Engineer: What is the target?

Analyst: Bacterial uL10, a protein of the large ribosomal subunit. Its sequence is: MALSKNQKKEVLEKVAGVADTAKSVVFVNFHGLTVANSTELRRQLRSSGVQYTVAKKTLTKKAFSEKGFEGTMPELLGELAIASSEDLIAPAREVRNFEKKFEGKLSILGGVFDGKFMSKAEMTEIAMIPSEHTLRGMFVNLINSPIQRFVIALDQISKTKNS

Engineer: Our starting design, an 87-residue minibinder, is: GDDDEEEKEMMMPVLRVMLMAIDAAKDRVVRRARRRGDEELVREAEEKYKSLERRYEEMKRNGASIEEMDRFAEELLEFYEELKKRL

Backbone model:
Amino acid sequence: MALSKNQKKEVLEKVAGVADTAKSVVFVNFHGLTVANSTELRRQLRSSGVQYTVAKKTLTKKAFSEKGFEGTMPELLGELAIASSEDLIAPAREVRNFEKKFEGKLSILGGVFDGKFMSKAEMTEIAMIPSEHTLRGMFVNLINSPIQRFVIALDQISKTKNS
Amino acid sequence: GDDDEEEKEMMMPVLRVMLMAIDAAKDRVVRRARRRGDEELVREAEEKYKSLERRYEEMKRNGASIEEMDRFAEELLEFYEELKKRL
Repeated sequence: MALSKNQKKEVLEKVAGVADTAKSVVFVNFHGLTVANSTELRRQLRSSGVQYTVAKKTLTKKAFSEKGFEGTMPELLGELAIASSEDLIAPAREVRNFEKKFEGKLSILGGVFDGKFMSKAEMTEIAMIPSEHTLRGMFVNLINSPIQRFVIALDQISKTKNS
Repeated sequence: GDDDEEEKEMMMPVLRVMLMAIDAAKDRVVRRARRRGDEELVREAEEKYKSLERRYEEMKRNGASIEEMDRFAEELLEFYEELKKRL
């Protein structure tokens, strides 16, 4: 069903707001995802502080092309949703988990990371970064290492790590 | 050991993403420097990034100890913080 003029304006404003404020964005093709699996996905993203917005490709291209991001916008395919957060890693990590779980029904198309457009391959690499909790368990002999400090800074907006 | 191999497998992706974050910050710094005509900053930032990228590729190709990766990560973090101060 086509959106009304007011509904299209609301979606464009929401997408533009995402482009203005999010530090990380993942463009997602959800073609073939069931309603039940979509509900599960949205619940998990919300609990992780990741906003999930369904939008037409043309509206998304318009909103993001106007932001002056570095790099080249990835090709947007299929049925598009936008996962976004001020957390630089969470959208990629959470969507990647569901991409693996819903094999073939959800795919990463690329995204935006810290003001630069990223390819599918680059966003998949970002998604591979362990959580702060996992990282602390893995690097016992390197507590407070530069890698840990970097991952913590990426996972948190407000805290400077000095240890 | 098996634990060392798991750590190395996890560290290399983190180093790569550190480089991606640096590249994004560097692009913003370079764009601003070009607008004000500061060609020396442009050259310095781009050359530093390319040097770090080459070192990453060498470490990826040749292998590196966890300690070598950690020292490299410190250099990456220092450059990233320097770039952020210039924004």

Where does it sit?

Analyst: Its first and third helices lie across a hydrophobic target surface that includes I126, I129, F139, I147 and F150, bordered by charged E70, D114, K116, E122 and E125. All structures and binding outcomes here are computed, not measured. Each step edits the template, meaning the best design so far.

Engineer: The first edit is P13K. Binder P13, in helix 1, touches target M128. Does it compromise recognition?

Analyst: No, predicted recognition improves, and K13 enters the template. Lysine still touches M128, so the gain may come from removing a proline that strains the helix.

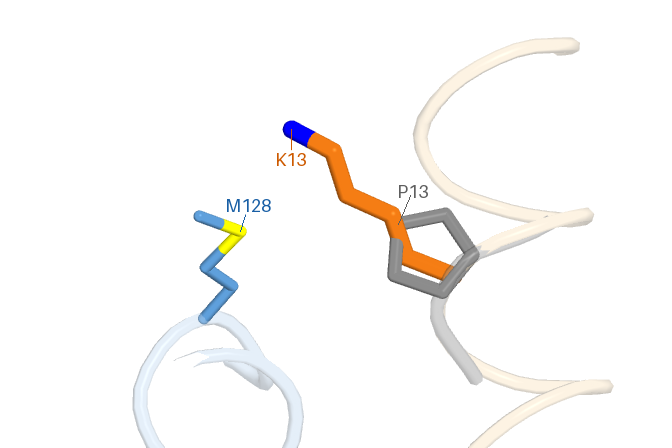
P13K beside target M128, with the old side chain gray, the new one orange and target residues blue. Dashes in these pictures mark polar contacts in a single prediction; only those that persist from model to model count as bonds in the text.

Engineer: Next is D3E/D27L/M69L/A73S. Binder D27 pairs with target K116 but sits near acidic E70, and A73, in helix 3, touches P146 and I147. D3 and M69 make no steady contact. Improvement or regression?

Analyst: A predicted improvement, and all four edits carry forward. L27 rests against E70 and K116, S73 keeps only I147, and E3 and L69 stay off the interface. Relieving the repulsion with E70 may help, though no edit is isolated.

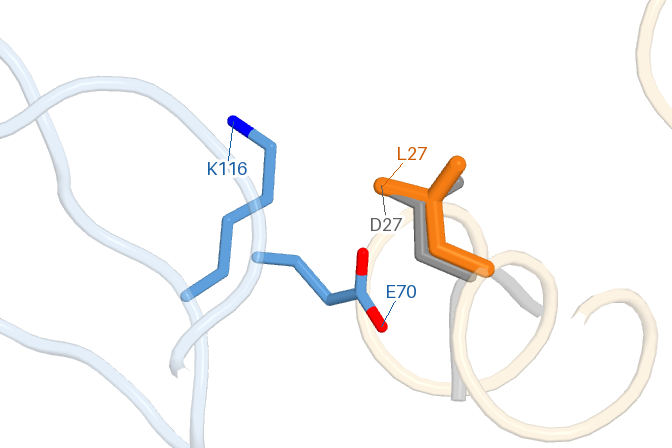
D27L with target E70 and K116.

Engineer: In R28K/K84R, binder R28 hydrogen-bonds to the backbone of target D114, while K84 forms a salt bridge with it. Does the exchange impair binding?

Analyst: No, it improves modelled binding, and both edits stay. K28 keeps the hydrogen bond and adds close contact and a salt bridge with D114, while R84 preserves its bridge. Better charge pairing is plausible, but the credit can't be divided.

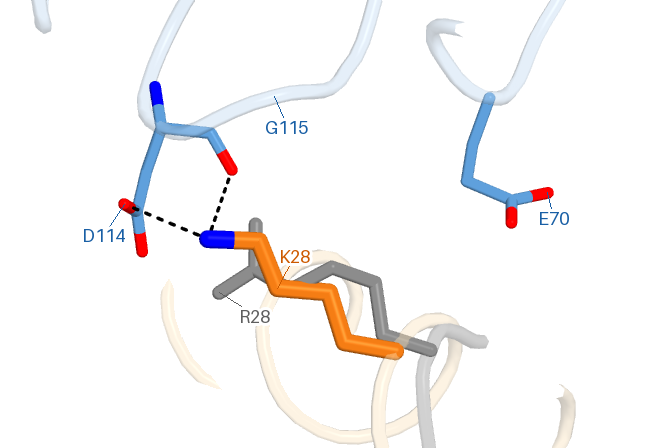
R28K with target E70, D114 and G115.

Engineer: Consider E7M/A24I/E74D/L77I. Binder E7 touches target F139, A24 grazes F113, D114 and K116, and E74 and L77 both meet P146 and R149, E74 through a salt bridge to the arginine. Does this raise, lower or preserve binding?

Analyst: It lowers predicted binding sharply, so the template stands. The variant can't be placed reliably, leaving no contacts to interpret. Branched isoleucines might fit poorly, or the shorter aspartate might miss R149, but those are guesses.

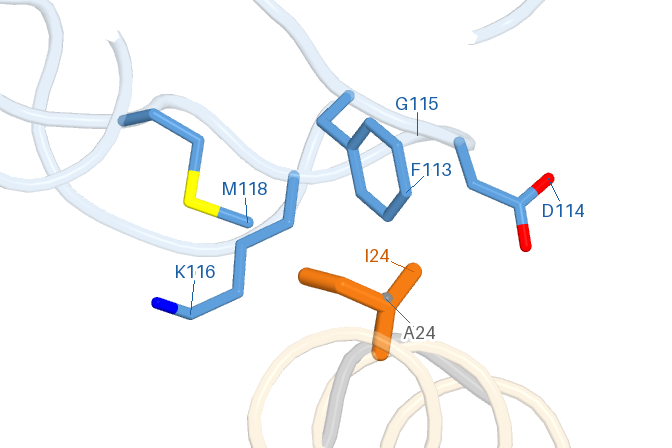
A24I laid onto the earlier design's pose, with target F113, D114, G115, K116 and M118.

Engineer: Binder R16 forms salt bridges with target E122 and E125. Does R16N make a weaker binder?

Analyst: Yes, weaker in the prediction, so R16 stays. Asparagine manages only a hydrogen bond to E125. This acidic patch probably prefers a long, positive side chain.

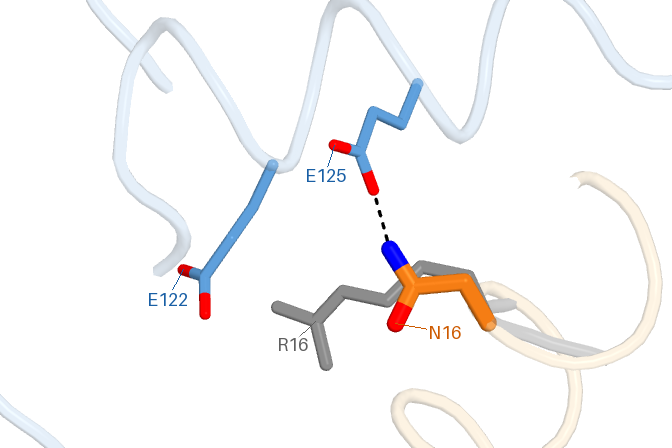
R16N with target E122 and E125.

Engineer: R84E replaces the helix 3 arginine paired with target D114. Does it compromise recognition?

Analyst: Yes, predicted recognition suffers, and the edit is dropped. E84 touches I157 but puts a negative charge near D114, and binder K28 loses its backbone hydrogen bond there. Turning attraction into repulsion is the likely cost.

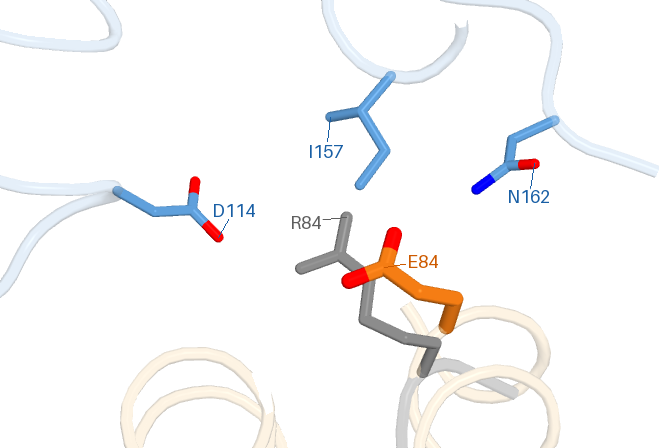
R84E with target D114, I157 and N162.

Engineer: Now M20F/L27S/K28R/R84F. Binder M20 lies against target M118, E122, E125 and I126, L27 meets E70 and K116, and K28 and R84 hold D114. Is this better or worse than the template?

Analyst: A large predicted regression, so none of it is kept. F20 adds F113 and R28 still bonds to D114, but S27 loses K116, F84 has no steady partner, and binder R16 releases E122. Those losses may add up, with no single culprit identifiable.

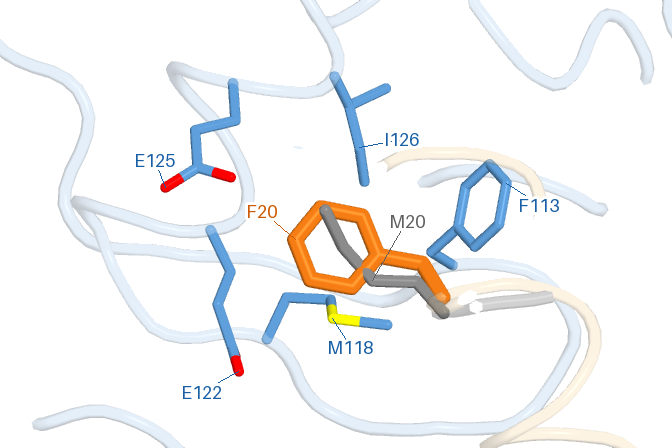
M20F with target F113, M118, E122, E125 and I126.

Engineer: Binder M18 rests against target F150. Does M18Q impair binding?

Analyst: Yes, computed binding is impaired, and methionine remains. Q18 still reaches F150, but a polar amide probably suits that hydrophobic surface less well. Binder M20, S73 and L77 also shed contacts, although K13 picks up M128.

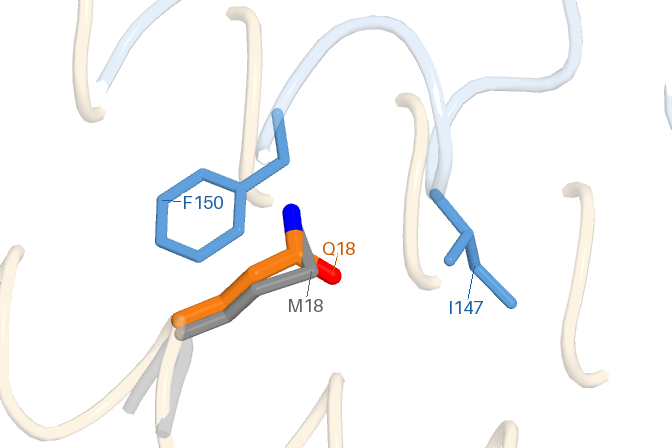
M18Q with target I147 and F150.

Engineer: Take E7M/K28L, where binder E7 touches target F139 and K28 grips D114. Which way does binding move?

Analyst: It falls steeply in the prediction, with no dependable placement, and the template is unchanged. Leucine can't supply K28's hydrogen bond or salt bridge, which may matter. However, both unplaceable variants contain E7M, so it is also a suspect.

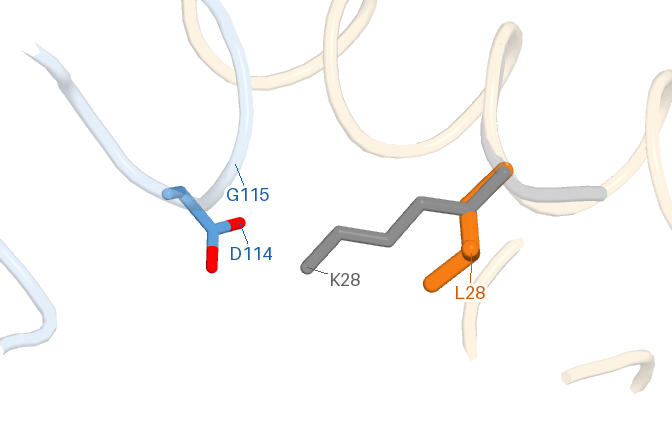
K28L laid onto the earlier design's pose, with target D114 and G115.

Engineer: In R16K/R31V, binder R16 pairs with target E122 and E125, while R31 pairs with E70 and hydrogen-bonds to the G68 backbone. Is the result a weaker binder?

Analyst: Yes, far weaker as modelled, so both arginines stay. K16 only brushes E125, and V31 hardly reaches E70. Charge alone may be insufficient at position 16, but the loss of R31 could explain much of the drop.

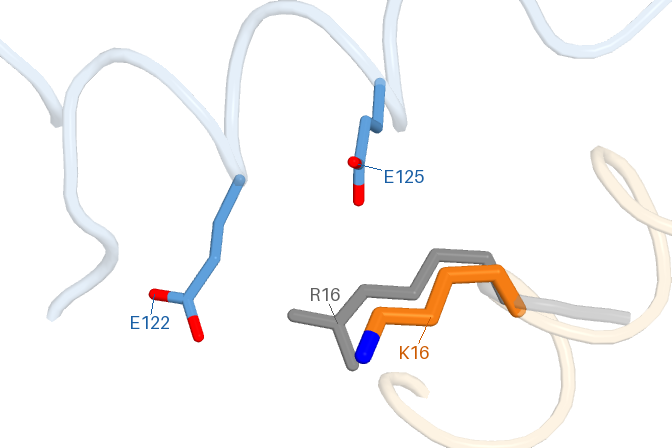
R16K with target E122 and E125.

Engineer: E6R/E7K reverses two charges early in helix 1. Binder E6 grazes target F139, and E7 lies against it. Is recognition compromised?

Analyst: No, predicted recognition is about the same, and the template holds. R6 finds no steady partner, while K7 keeps F139 and hydrogen-bonds to N141. Charge seems to matter little at this edge.

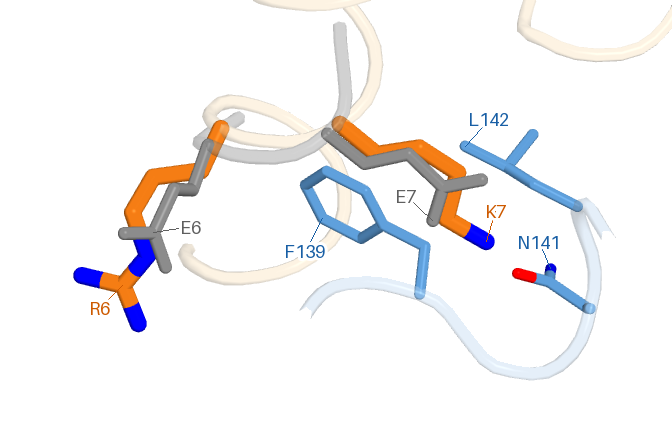
E6R/E7K with target F139, N141 and L142.

Engineer: E6A shortens that binder glutamate at the fringe of target F139. Improvement or regression?

Analyst: Neither; it is predicted to perform on par and isn't adopted. A6 settles against F139, but such a small contact probably adds little.

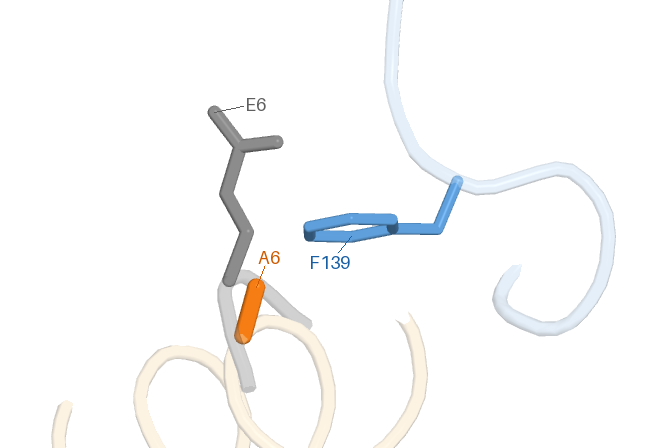
E6A with target F139.

Engineer: Then comes E7K/V42I. Binder E7 touches target F139, and V42, in helix 2, has no steady target contact. Does the pair impair binding?

Analyst: No, expected binding is left essentially intact, and the template stays. K7 retains F139, I42 remains off the interface, and binder V17 gains F150. Either glutamate or lysine can apparently lay its carbon chain against F139.

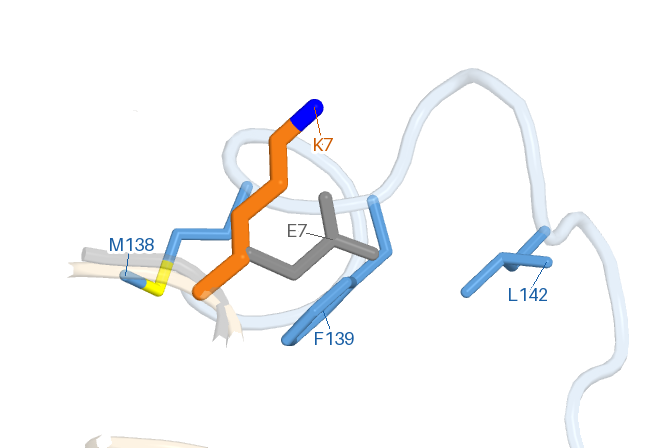
E7K with target M138, F139 and L142.

Engineer: Consider E6R/V14M/M20L/Y80H. Binder E6 grazes target F139, V14 touches I129 and I147, M20 meets M118, E122, E125 and I126, and Y80 lies against F150. Is binding raised, lowered or preserved?

Analyst: Raised, by the prediction, and all four edits join the template. M14 extends to L135 and F150 while keeping its old partners, and R6 hydrogen-bonds to the M138 backbone. L20 gives up E125, H80 moves to I157, and binder R16 loses its E122 bridge. Fuller hydrophobic packing by M14 is an appealing explanation, though it isn't isolated.

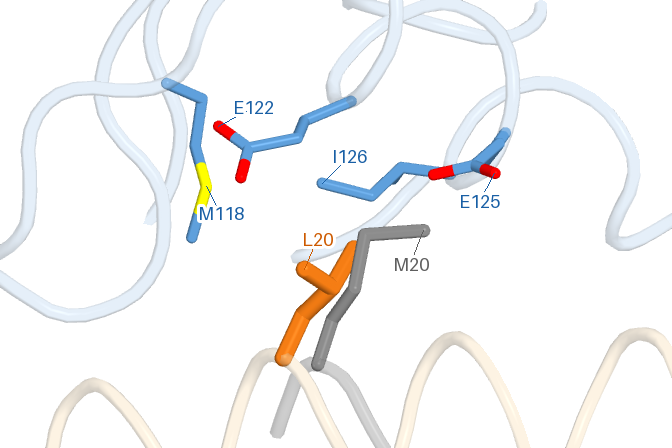
M20L with target M118, E122, E125 and I126.

Engineer: Binder M18 now touches target F150 and I157. Does M18L weaken the binder?

Analyst: No, modelled binding is roughly unchanged, and M18 is retained. Leucine only skims both residues, while binder R84 gains T160. Given the glutamine result, hydrophobic character may count for more here than close contact.

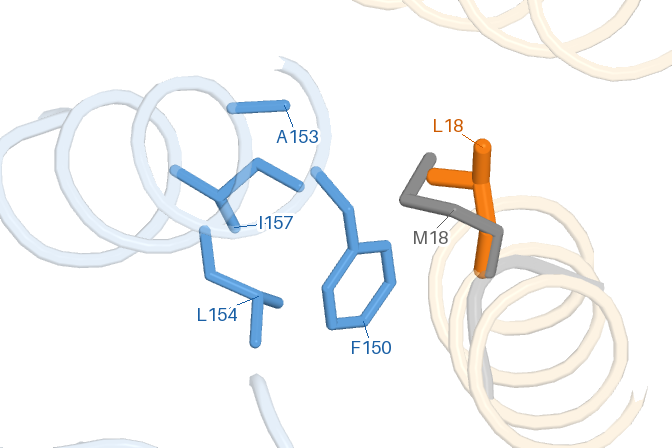
M18L with target F150, A153, L154 and I157.

Engineer: Which design is best overall?

Analyst: The template produced by E6R/V14M/M20L/Y80H. Its interface is confidently modelled, and it is predicted to bind far better than the start. It also carries D3E, P13K, D27L, R28K, M69L, A73S and K84R, and reads: GDEDEREKEMMMKMLRVMLLAIDAAKLKVVRRARRRGDEELVREAEEKYKSLERRYEEMKRNGASIEELDRFSEELLEFHEELRKRL

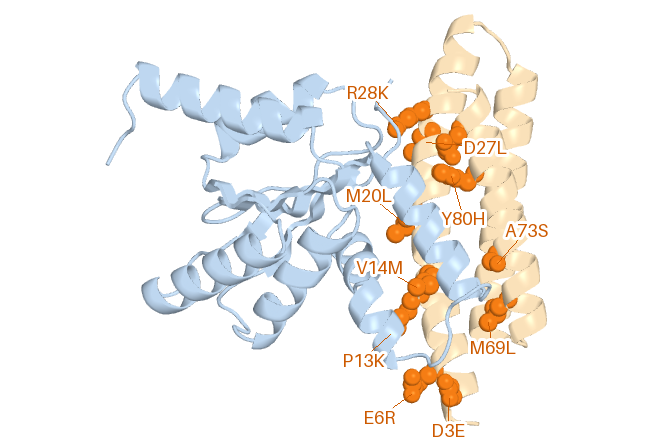
The final complex, target pale blue and binder pale orange, with side chains that differ from the start as orange spheres.

Engineer: So what does this target want from a binder?

Analyst: The predictions favor a hydrophobic face on helix 1. Binder M10, M14, V17, M18 and L20 cover the target surface running from M118 and I126 through I129 and L135 to I147 and F150. Helix 3 supports it, with D70 pairing with R149, S73 against F150 and H80 against I157.

Around that face, they favor positive side chains opposite target acids: R16 at E125, R31 at E70, and K28 at the D114 backbone. Arginine also beats glutamate at 84, although its D114 bridge isn't steady in the final model. Position 13 prefers lysine to proline, and leucine suits 27, though it arrived with other edits. Positions 6 and 7 tolerate either charge.

The predictions argue against an acid near D114, a polar amide at 18 and a short neutral residue at 16. Be wary too of methionine at 7 and of removing the positive charge at 28 or 31, though that evidence comes only from combined edits.